User: The target is a Nudix hydrolase domain-containing protein from saccharomyceta, possibly just one domain of it: MSLSLAKVVKTEPLPEAEAAWTKLVKSTYTDPKGRSRTWEHAERRTRPKGSDVDGVGILAILEKSTGPEVLLQKQFRPPLDKIVIEVPAGLIDAGETAEEAAVRELKEETGYVGTVSETSPVMFNDPGFCNTNLRMIHVVVDLSLPENQPDGLKPELEENEFIETFSVPLSTFYAECKRLEGEGYAIDARVEELSRLGHQPRPASGVKITMKR

The starting binder is a 70-residue minibinder: SIFPVDPEHLKGLSPQGFDFALFLIKVPYKYMSRENLEEILEFIKEHKSEEKVKEMEAVIAKFDADEAAK

Co-folded model of the target and the binder:
Amino acid sequence: MSLSLAKVVKTEPLPEAEAAWTKLVKSTYTDPKGRSRTWEHAERRTRPKGSDVDGVGILAILEKSTGPEVLLQKQFRPPLDKIVIEVPAGLIDAGETAEEAAVRELKEETGYVGTVSETSPVMFNDPGFCNTNLRMIHVVVDLSLPENQPDGLKPELEENEFIETFSVPLSTFYAECKRLEGEGYAIDARVEELSRLGHQPRPASGVKITMKR
Amino acid sequence: SIFPVDPEHLKGLSPQGFDFALFLIKVPYKYMSRENLEEILEFIKEHKSEEKVKEMEAVIAKFDADEAAK
């Protein structure tokens, strides 16, 4: 199934009675001057009882014989009407830790089996607009394990999940993200930040003829 | 090194942005040079809290332990 067939055909206001996954709420709060104010925001309806966190994002590096590569995914995101470059990610199930969710989601979405190495603090997506959040989880993938070999990968995508898994060399990660953006993909903020962190801009050596450098 | 981190990318980050960047360094640290990790430590000593210094020192200790195990 090609991701390029996906497109938004209609967008319209969502009545509250039809909203299954997202709710709009209004908070009344006291500002720093002691004045009563209101603020509208969005929330997920799906945060597990007893959890402070909606989901996880997964950072995994595949140590291939040709060099390390970062594991990424393409997925159509209707709010952007675009295919987005993301890390593997998913919501935390009831009764599950963030670390457990990361290992489960990695296996389900990519077939890779891994173990948790590092867990980030809780990160907030857009706190002026919503209370949604996640933890980023570093998951180590041992490519020597049979289940992590190409013929051993057994992803368990649901019928309504259309995710294309790929990887890019760590050494060219920034340039690859720029190439993908130029092809019309949207780049997720976490992917962008990681790619920029390792970018070493070269000093300009001459400004007279920029196309020949 | 495969993933050189320029300390200039750490300048001007909000406290939350810096916390994320430091977490991100913990992922590819073994693909960085020890010299690069020390450059980042020196930046943190000059601009950030002692708590962040200790956190970065732990990354370098992990790097050294990995190298000794080879």
């Amino acid at each position: 199934m090609s991701l390029s067939l996906a497109k938004v055909v209609k967008t319209e206001p969502l009545p509250e009675a039809e909203a299954a996954w997202t709710k709009l709420v209004k908070s009344t709060y006291t500002d720093p001057k002691g004045r009563s104010r209101t603020w509208e925001h969005a929330e997920r309806r799906t945060r597990p009882k007893g959890s402070d966190v909606d989901g996880v994002g997964i950072l995994a590096i595949l140590e291939k014989s040709t060099g390390p590569e970062v594991l990424l995914q393409k997925q159509f995101r209707p709010p952007l009407d675009k295919i987005v470059i993301e890390v593997p990610a998913g919501l935390i199930d009831a009764g599950e830790t963030a670390e457990e969710a990361a290992v489960r989601e990695l296996k389900e979405e990519t077939g890779y089996v891994g173990t948790v190495s590092e867990t980030s603090p809780v990160m907030f997506n857009d706190p002026g607009f919503c209370n949604t959040n996640l933890r980023m989880i570093h998951v180590v993938v041992d490519l020597s394990l049979p289940e992590n070999q190409p013929d051993g990968l057994k992803p368990e995508l649901e019928e309504n999940e259309f995710i294309e898994t790929f990887s890019v060399p760590l050494s060219t990660f920034y340039a690859e993200c720029k190439r993908l953006e130029g092809e019309g993909y949207a780049i997720d903020a976490r992917v962008e930040e990681l790619s920029r962190l390792g970018h070493q801009p070269r000093p300009a050596s001459g400004v007279k003829i920029t196309m020949k450098r | 090194s495969i993933f050189p981190v320029d300390p200039e990318h750490l300048k001007g980050l909000s406290p939350q942005g810096f916390d994320f960047a430091l977490f991100l360094i913990k992922v590819p640290y073994k693909y960085m040079s020890r010299e690069n990790l020390e450059e980042i430590l020196e930046f943190i000593k000059e601009h950030k809290s002692e708590e962040k210094v200790k956190e970065m020192e732990a990354v370098i200790a992990k790097f050294d332990a990995d190298e000794a195990a080879k």

Where do they meet?

Model: The site spans the target's helix at R190 to G198, strand residues including L59, I61, E63, E118, M136 and H138, and loop residues such as M123, L170 and Q200. The binder covers it mainly with its opening loop and second helix. All structures and binding outcomes here are computed, not measured.

User: The first step is P4->S/H9->Y. Binder P4 touches target Q200 and makes a backbone hydrogen bond with it, while H9 bonds to the backbone of target R196. Is the variant predicted to bind more strongly or more weakly?

Model: More strongly, so it becomes the incumbent, the best design so far. S4 stays against Q200, Y9 lies on R196 and L197, and binder K26 gains a salt bridge to target E118. The larger ring may cover the target helix better, though either change could be responsible.

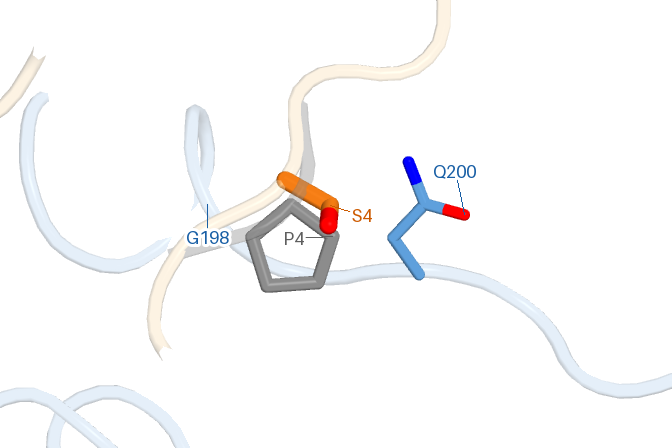
P4->S beside target G198 and Q200, with the old side chain gray, the new one orange and target residues blue. Each close-up shows one of several predicted models, with close polar atoms joined by dashes; some don't hold up in repeat predictions, and the text doesn't count them.

User: Next is L24->R/E39->D. Binder L24 rests on target E193, L194 and L197; E39 has no steady contact. Does the variant retain, exceed or fall short of the incumbent's predicted binding?

Model: It falls far short, and the model cannot place the binder with confidence. Burying a charge against leucines is a plausible cause, but there are no reliable contacts to check.

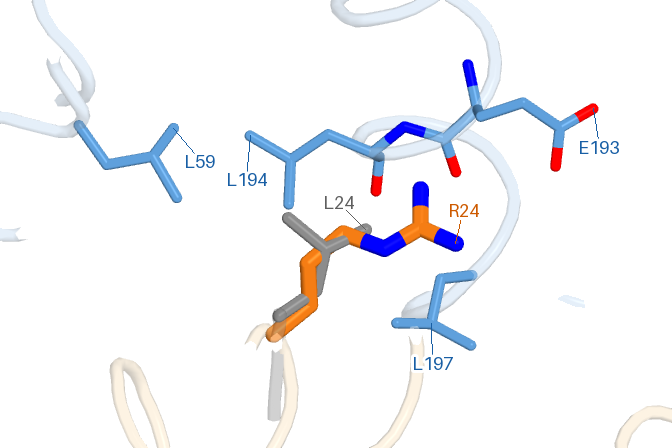
L24->R with target L59, E193, L194 and L197.

User: Binder S4 touches target Q200, and L24 sits as before. Does S4->Y/L24->M hurt predicted binding?

Model: Yes, it hurts. Y4 extends along target Q200 to P203, while M24 trades E193 for L59. The added contacts do not explain the loss.

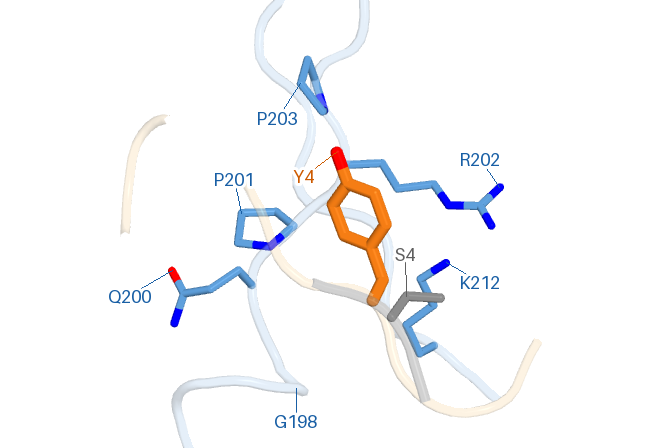
S4->Y with target G198, Q200 to P203 and K212.

User: Binder F20 touches target M123, M136, R190 and E193; F23 touches L59, E118 to S120 and M136. Tag the prediction for F20->L/F23->Y: better, worse or tie.

Model: Worse, by a lot. L20 keeps only M123 and E193, Y23 hydrogen-bonds to the backbone of M136 and H138, and binder K26 loses its salt bridge. The hydroxyl may shift the helix, but this step cannot separate the changes.

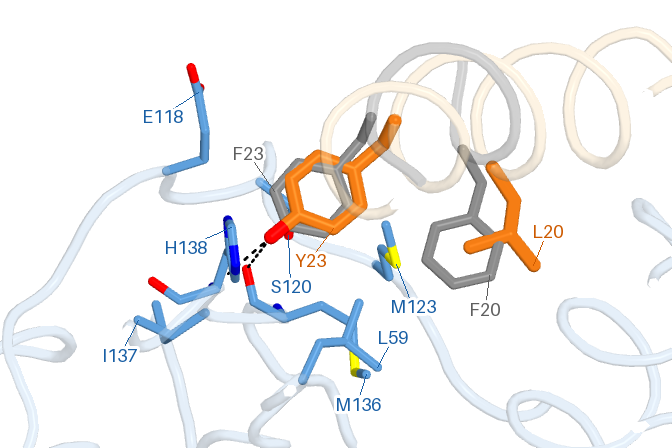
F23->Y and F20->L with target L59, E118, S120, M123 and M136 to H138.

User: F20->I/V27->I changes F20 again, along with binder V27, which sits on target L59, I61 and H138. Stronger or weaker in the model?

Model: Weaker. I27 keeps the same partners, but I20 reaches only M123, and binder F23 leaves L59. Isoleucine branches close to the backbone, which may suit position 20 poorly.

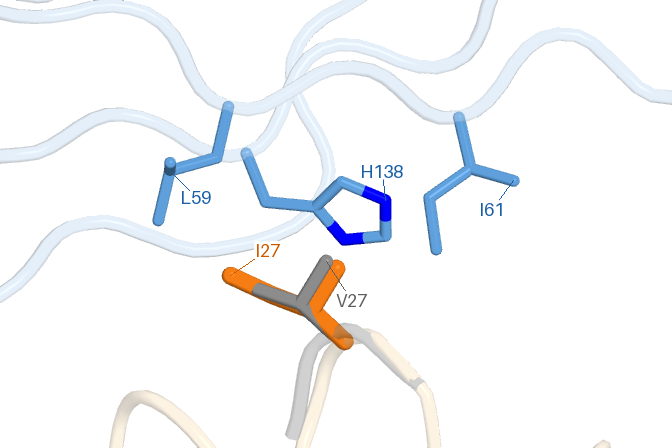
V27->I with target L59, I61 and H138.

User: L24->E/V27->F replaces the binder's leucine on the target helix and its valine on the strands. Does predicted binding hold, rise or fall?

Model: It falls steeply. E24 lies against target L194 and L197, F27 reaches additionally to A60, V70 and L194, and binder F20 loses R190 and E193. A carboxylate among leucines is probably costly, and the ring may crowd the interface.

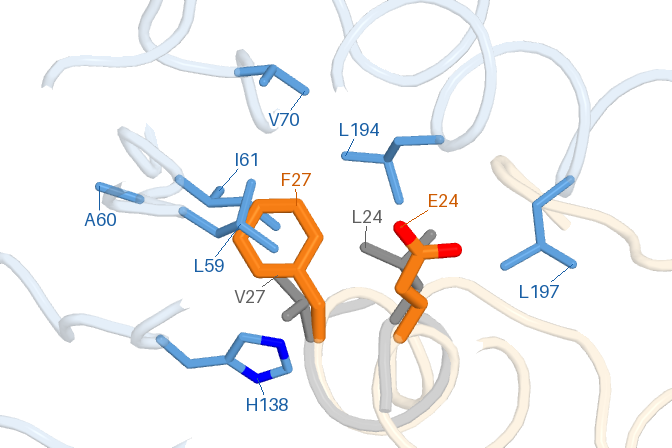
V27->F and L24->E with target L59 to I61, V70, H138, L194 and L197.

User: Binder K26 pairs with target E118, V27 sits on the strands, and P28 grazes target L170. Does K26->I/V27->Y/P28->F hurt in the model?

Model: Yes. Y27 bonds to the backbone of target I61 and V139, and F28 covers I61, L170 and L194, but I26 cannot form the salt bridge. That loss, or the bulk of two new rings, may outweigh the gains.

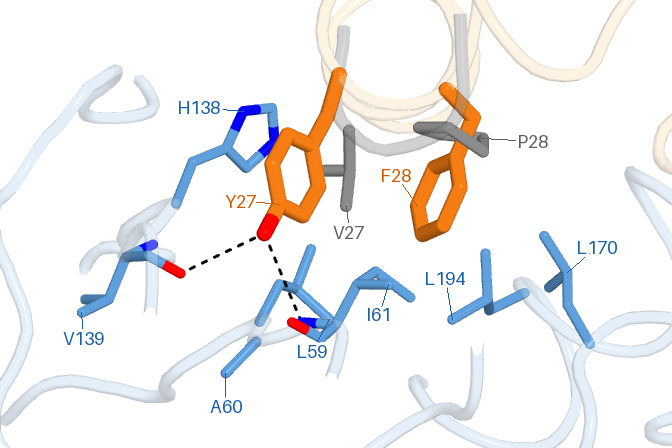
V27->Y and P28->F with target L59 to I61, H138, V139, L170 and L194.

User: Binder K30 forms a salt bridge with target E63, and E35 has no steady partner. Is K30->H/E35->A predicted better, worse or tied?

Model: Much worse. H30 keeps a hydrogen bond to E63, and A35 stays out of contact. Histidine is mostly neutral, so the lost charge pair is the likelier cause, though alanine could affect the binder itself.

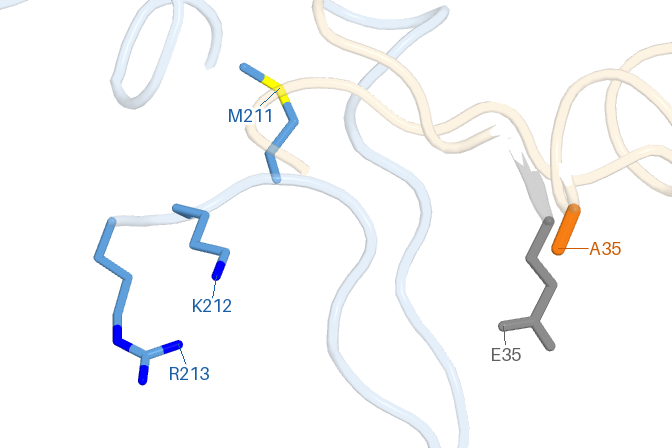
E35->A with target M211, K212 and R213.

User: Now E8->N/L24->Y/P28->L. Binder E8 has no steady contact, L24 rests on target E193, L194 and L197, and P28 skims L170. Is this a stronger or weaker predicted binder?

Model: A stronger one, and the new incumbent. Y24 packs against target L59, L194 and L197 and hydrogen-bonds to the backbone of R190. L28 covers I61 and L170, while N8 remains unengaged. Binder F3, A21 and F23 gain contacts, though V27 loses I61. Fuller hydrophobic packing probably helps, as may removing a helix proline, but no change is isolated.

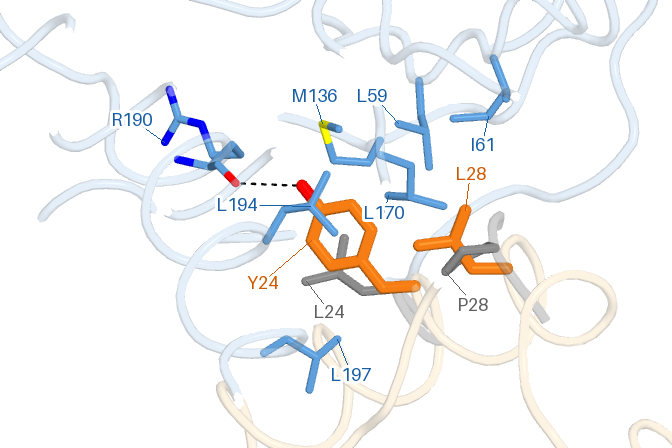
L24->Y and P28->L with target L59, I61, M136, L170, R190, L194 and L197.

User: In this incumbent, binder S4 has a backbone bond with target Q200, and F23 touches E118 to S120 and M136 to H138. Does S4->N/F23->H match, exceed or fall short of its predicted binding?

Model: It falls well short. N4 makes backbone bonds with target G198 and Q200, but H23 loses M136 to H138, and binder Y24 loses its bond to R190. A smaller, polar ring probably fills this spot poorly.

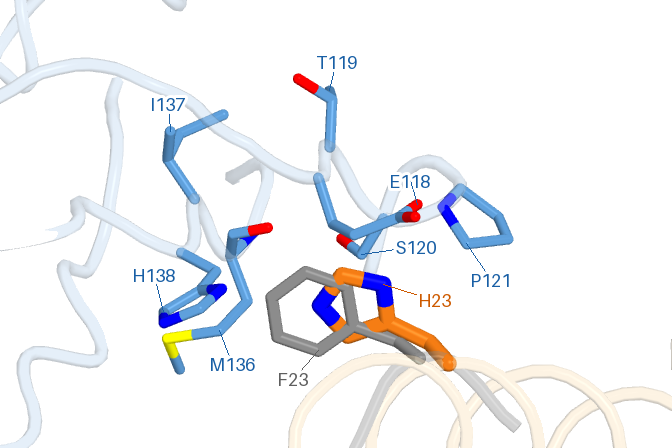
F23->H with target E118 to P121 and M136 to H138.

User: Binder F20 spans target M123, M136, R190 and E193, K26 pairs with E118, and L28 covers I61 and L170. Is F20->M/K26->F/L28->E expected to hurt binding?

Model: Yes, badly. M20 keeps only M123 and M136, F26 has no steady partner, and E28 touches just I61. Losing a salt bridge and putting charge on a greasy patch could both contribute.

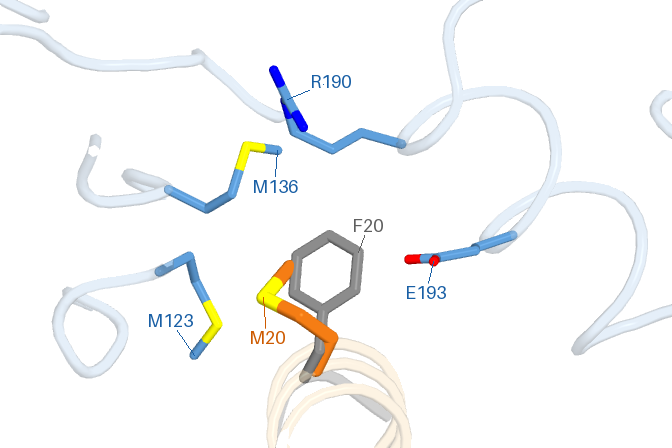
F20->M with target M123, M136, R190 and E193.

User: Binder D19 brushes target P121 and M123, and A21 rests on L197. Tag the prediction for D19->E/A21->Y.

Model: Far worse. E19 only brushes P121. Y21 touches L197 and bonds to E193, but binder Y9 loses R196 and L197. The new ring seems to displace an existing one.

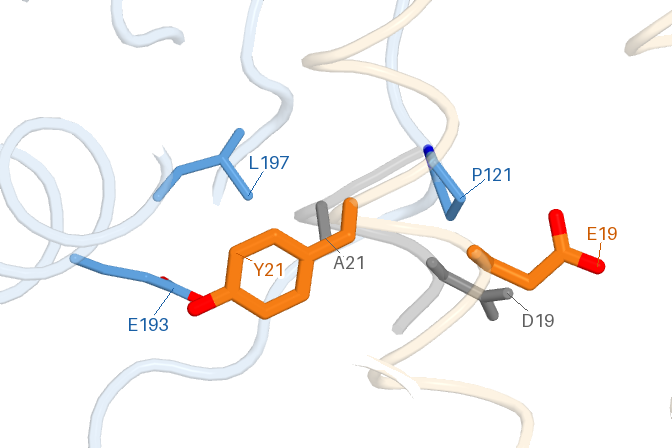
A21->Y and D19->E with target P121, E193 and L197.

User: Binder F3 lies on target L170, L194, L197 and G198. Y31 lies on I61, E63, P68 and L170, hydrogen-bonding to E63. Does F3->L/Y31->M come out stronger or weaker in the model?

Model: Weaker. L3 merely grazes G198, and M31 keeps only P68 and L170. Hydrophobicity alone apparently cannot replace the rings' reach and the tyrosine's hydroxyl.

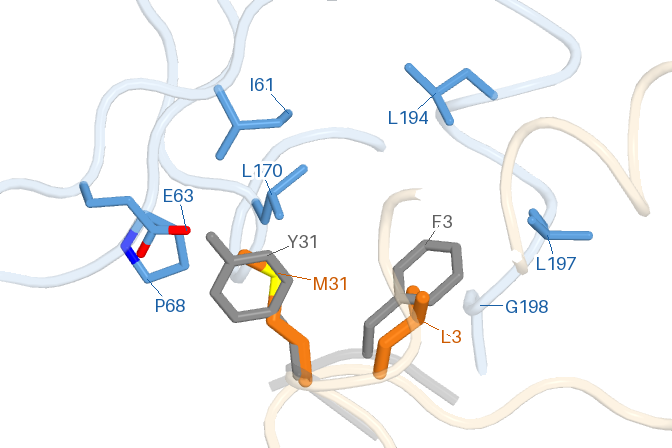
Y31->M and F3->L with target I61, E63, P68, L170, L194, L197 and G198.

User: F3->A/F23->Y changes the binder's ring on the target leucines and its ring beside M136 to H138. Does it retain, exceed or fall short of the incumbent's predicted binding?

Model: It falls far short. A3 hardly reaches G198. Y23 again bonds to the backbone of M136 and H138, while binder F20 slides toward target P121 and V122. Both Y23 variants fare badly, which casts suspicion on the hydroxyl, but the vacated F3 site could also explain this one.

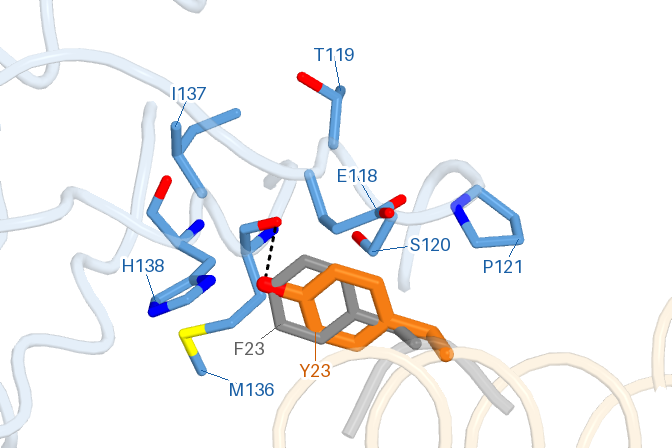
F23->Y with target E118 to P121 and M136 to H138.

User: Binder F3 and Y31 flank target L170, and binder K62 just brushes target E118. Does F3->M/Y31->A/K62->P hurt predicted binding?

Model: Yes, severely. M3 touches only G198, A31 skims P68 and L170, and P62 has no steady contact. Binder K30 also loses its bridge to E63. Removing both rings probably loosens this end, and proline may disturb the binder's fourth helix.

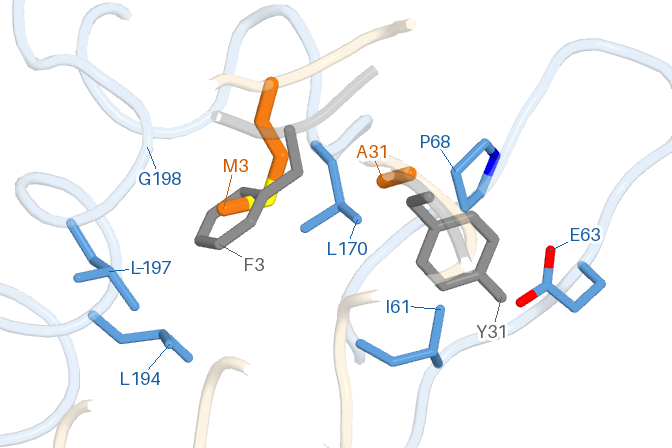
Y31->A and F3->M with target I61, E63, P68, L170, L194, L197 and G198.

User: Binder Q16 lightly touches target V122 to F124, and Y31 packs around target P68 and bonds to E63. Better, worse or tie for Q16->S/Y31->S in the model?

Model: Worse. S16 has no steady contact, S31 only skims P68 and L170, and binder F20 and Y24 lose their links to R190. Serine's hydroxyl is presumably too close to the backbone to do tyrosine's job.

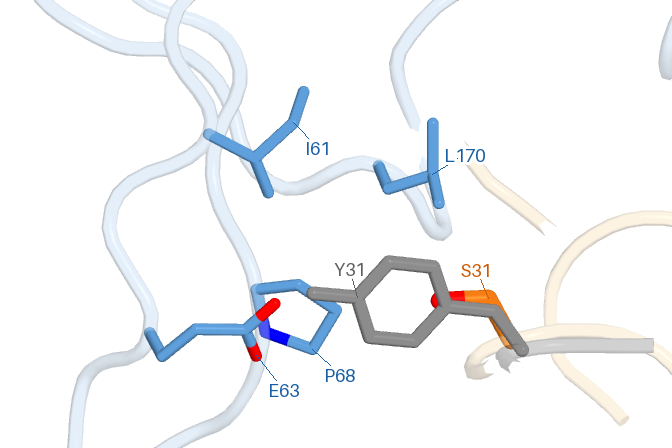
Y31->S with target I61, E63, P68 and L170.

User: Binder F20 touches target M123, M136, R190 and E193, while I44 has no steady contact. Is F20->L/I44->T predicted to be stronger or weaker?

Model: Stronger, so it becomes the incumbent. L20 keeps M123, R190 and E193, binder Y24 picks up M136, and T44 stays off the target. Leucine may leave room for Y24, though a contribution from T44 cannot be excluded. The earlier, unfavorable F20->L variant had Y23 and L24, so its neighbors may matter.

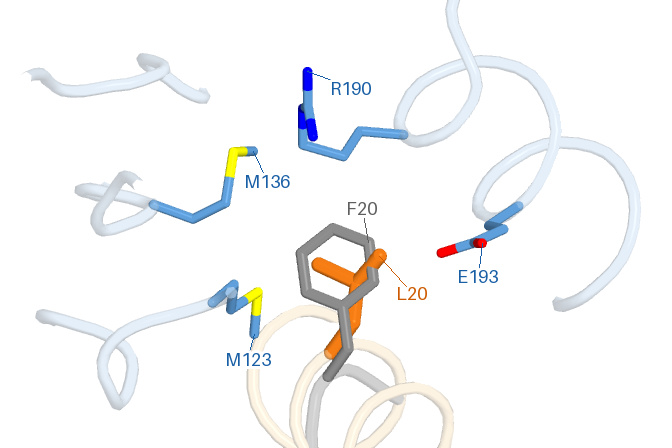
F20->L with target M123, M136, R190 and E193.

User: Which design is best overall?

Model: That incumbent, which carries P4->S/E8->N/H9->Y/F20->L/L24->Y/P28->L/I44->T. It has a confidently modelled interface and is predicted to bind far better than the start: SIFSVDPNYLKGLSPQGFDLALFYIKVLYKYMSRENLEEILEFTKEHKSEEKVKEMEAVIAKFDADEAAK

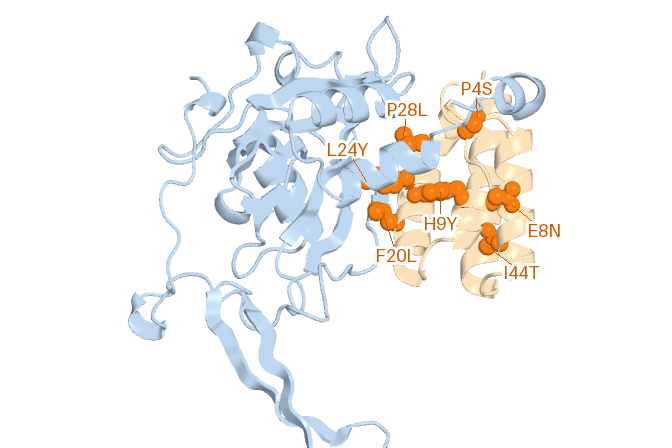
The final complex, with the target pale blue, the binder pale orange and side chains that differ from the start as orange spheres.

User: What does this target want from a binder?

Model: The predictions favor a fitted hydrophobic core, though changes always come in groups, so individual preferences are inferences. Binder F23 lies against target M136 to H138, a compact V27 against L59 and H138, and L28 against I61 and L170. Binder Y24 joins packing on the target's leucines with a bond to the R190 backbone, and L20 fits beside it on M123, R190 and E193.

Around that core, they favor aromatic rings at binder positions 3 and 9 on the target helix, small residues at 4 and 21, and Y31 bonding to target E63. Binder K26 and K30 supply positive charge for target E118 and E63.

They disfavor charge at binder positions 24 and 28, polar rings at 23, added bulk at 21 or 27, and loss of either lysine or the rings at 3 and 31. Extra contacts often fail to improve predicted binding when established ones are lost.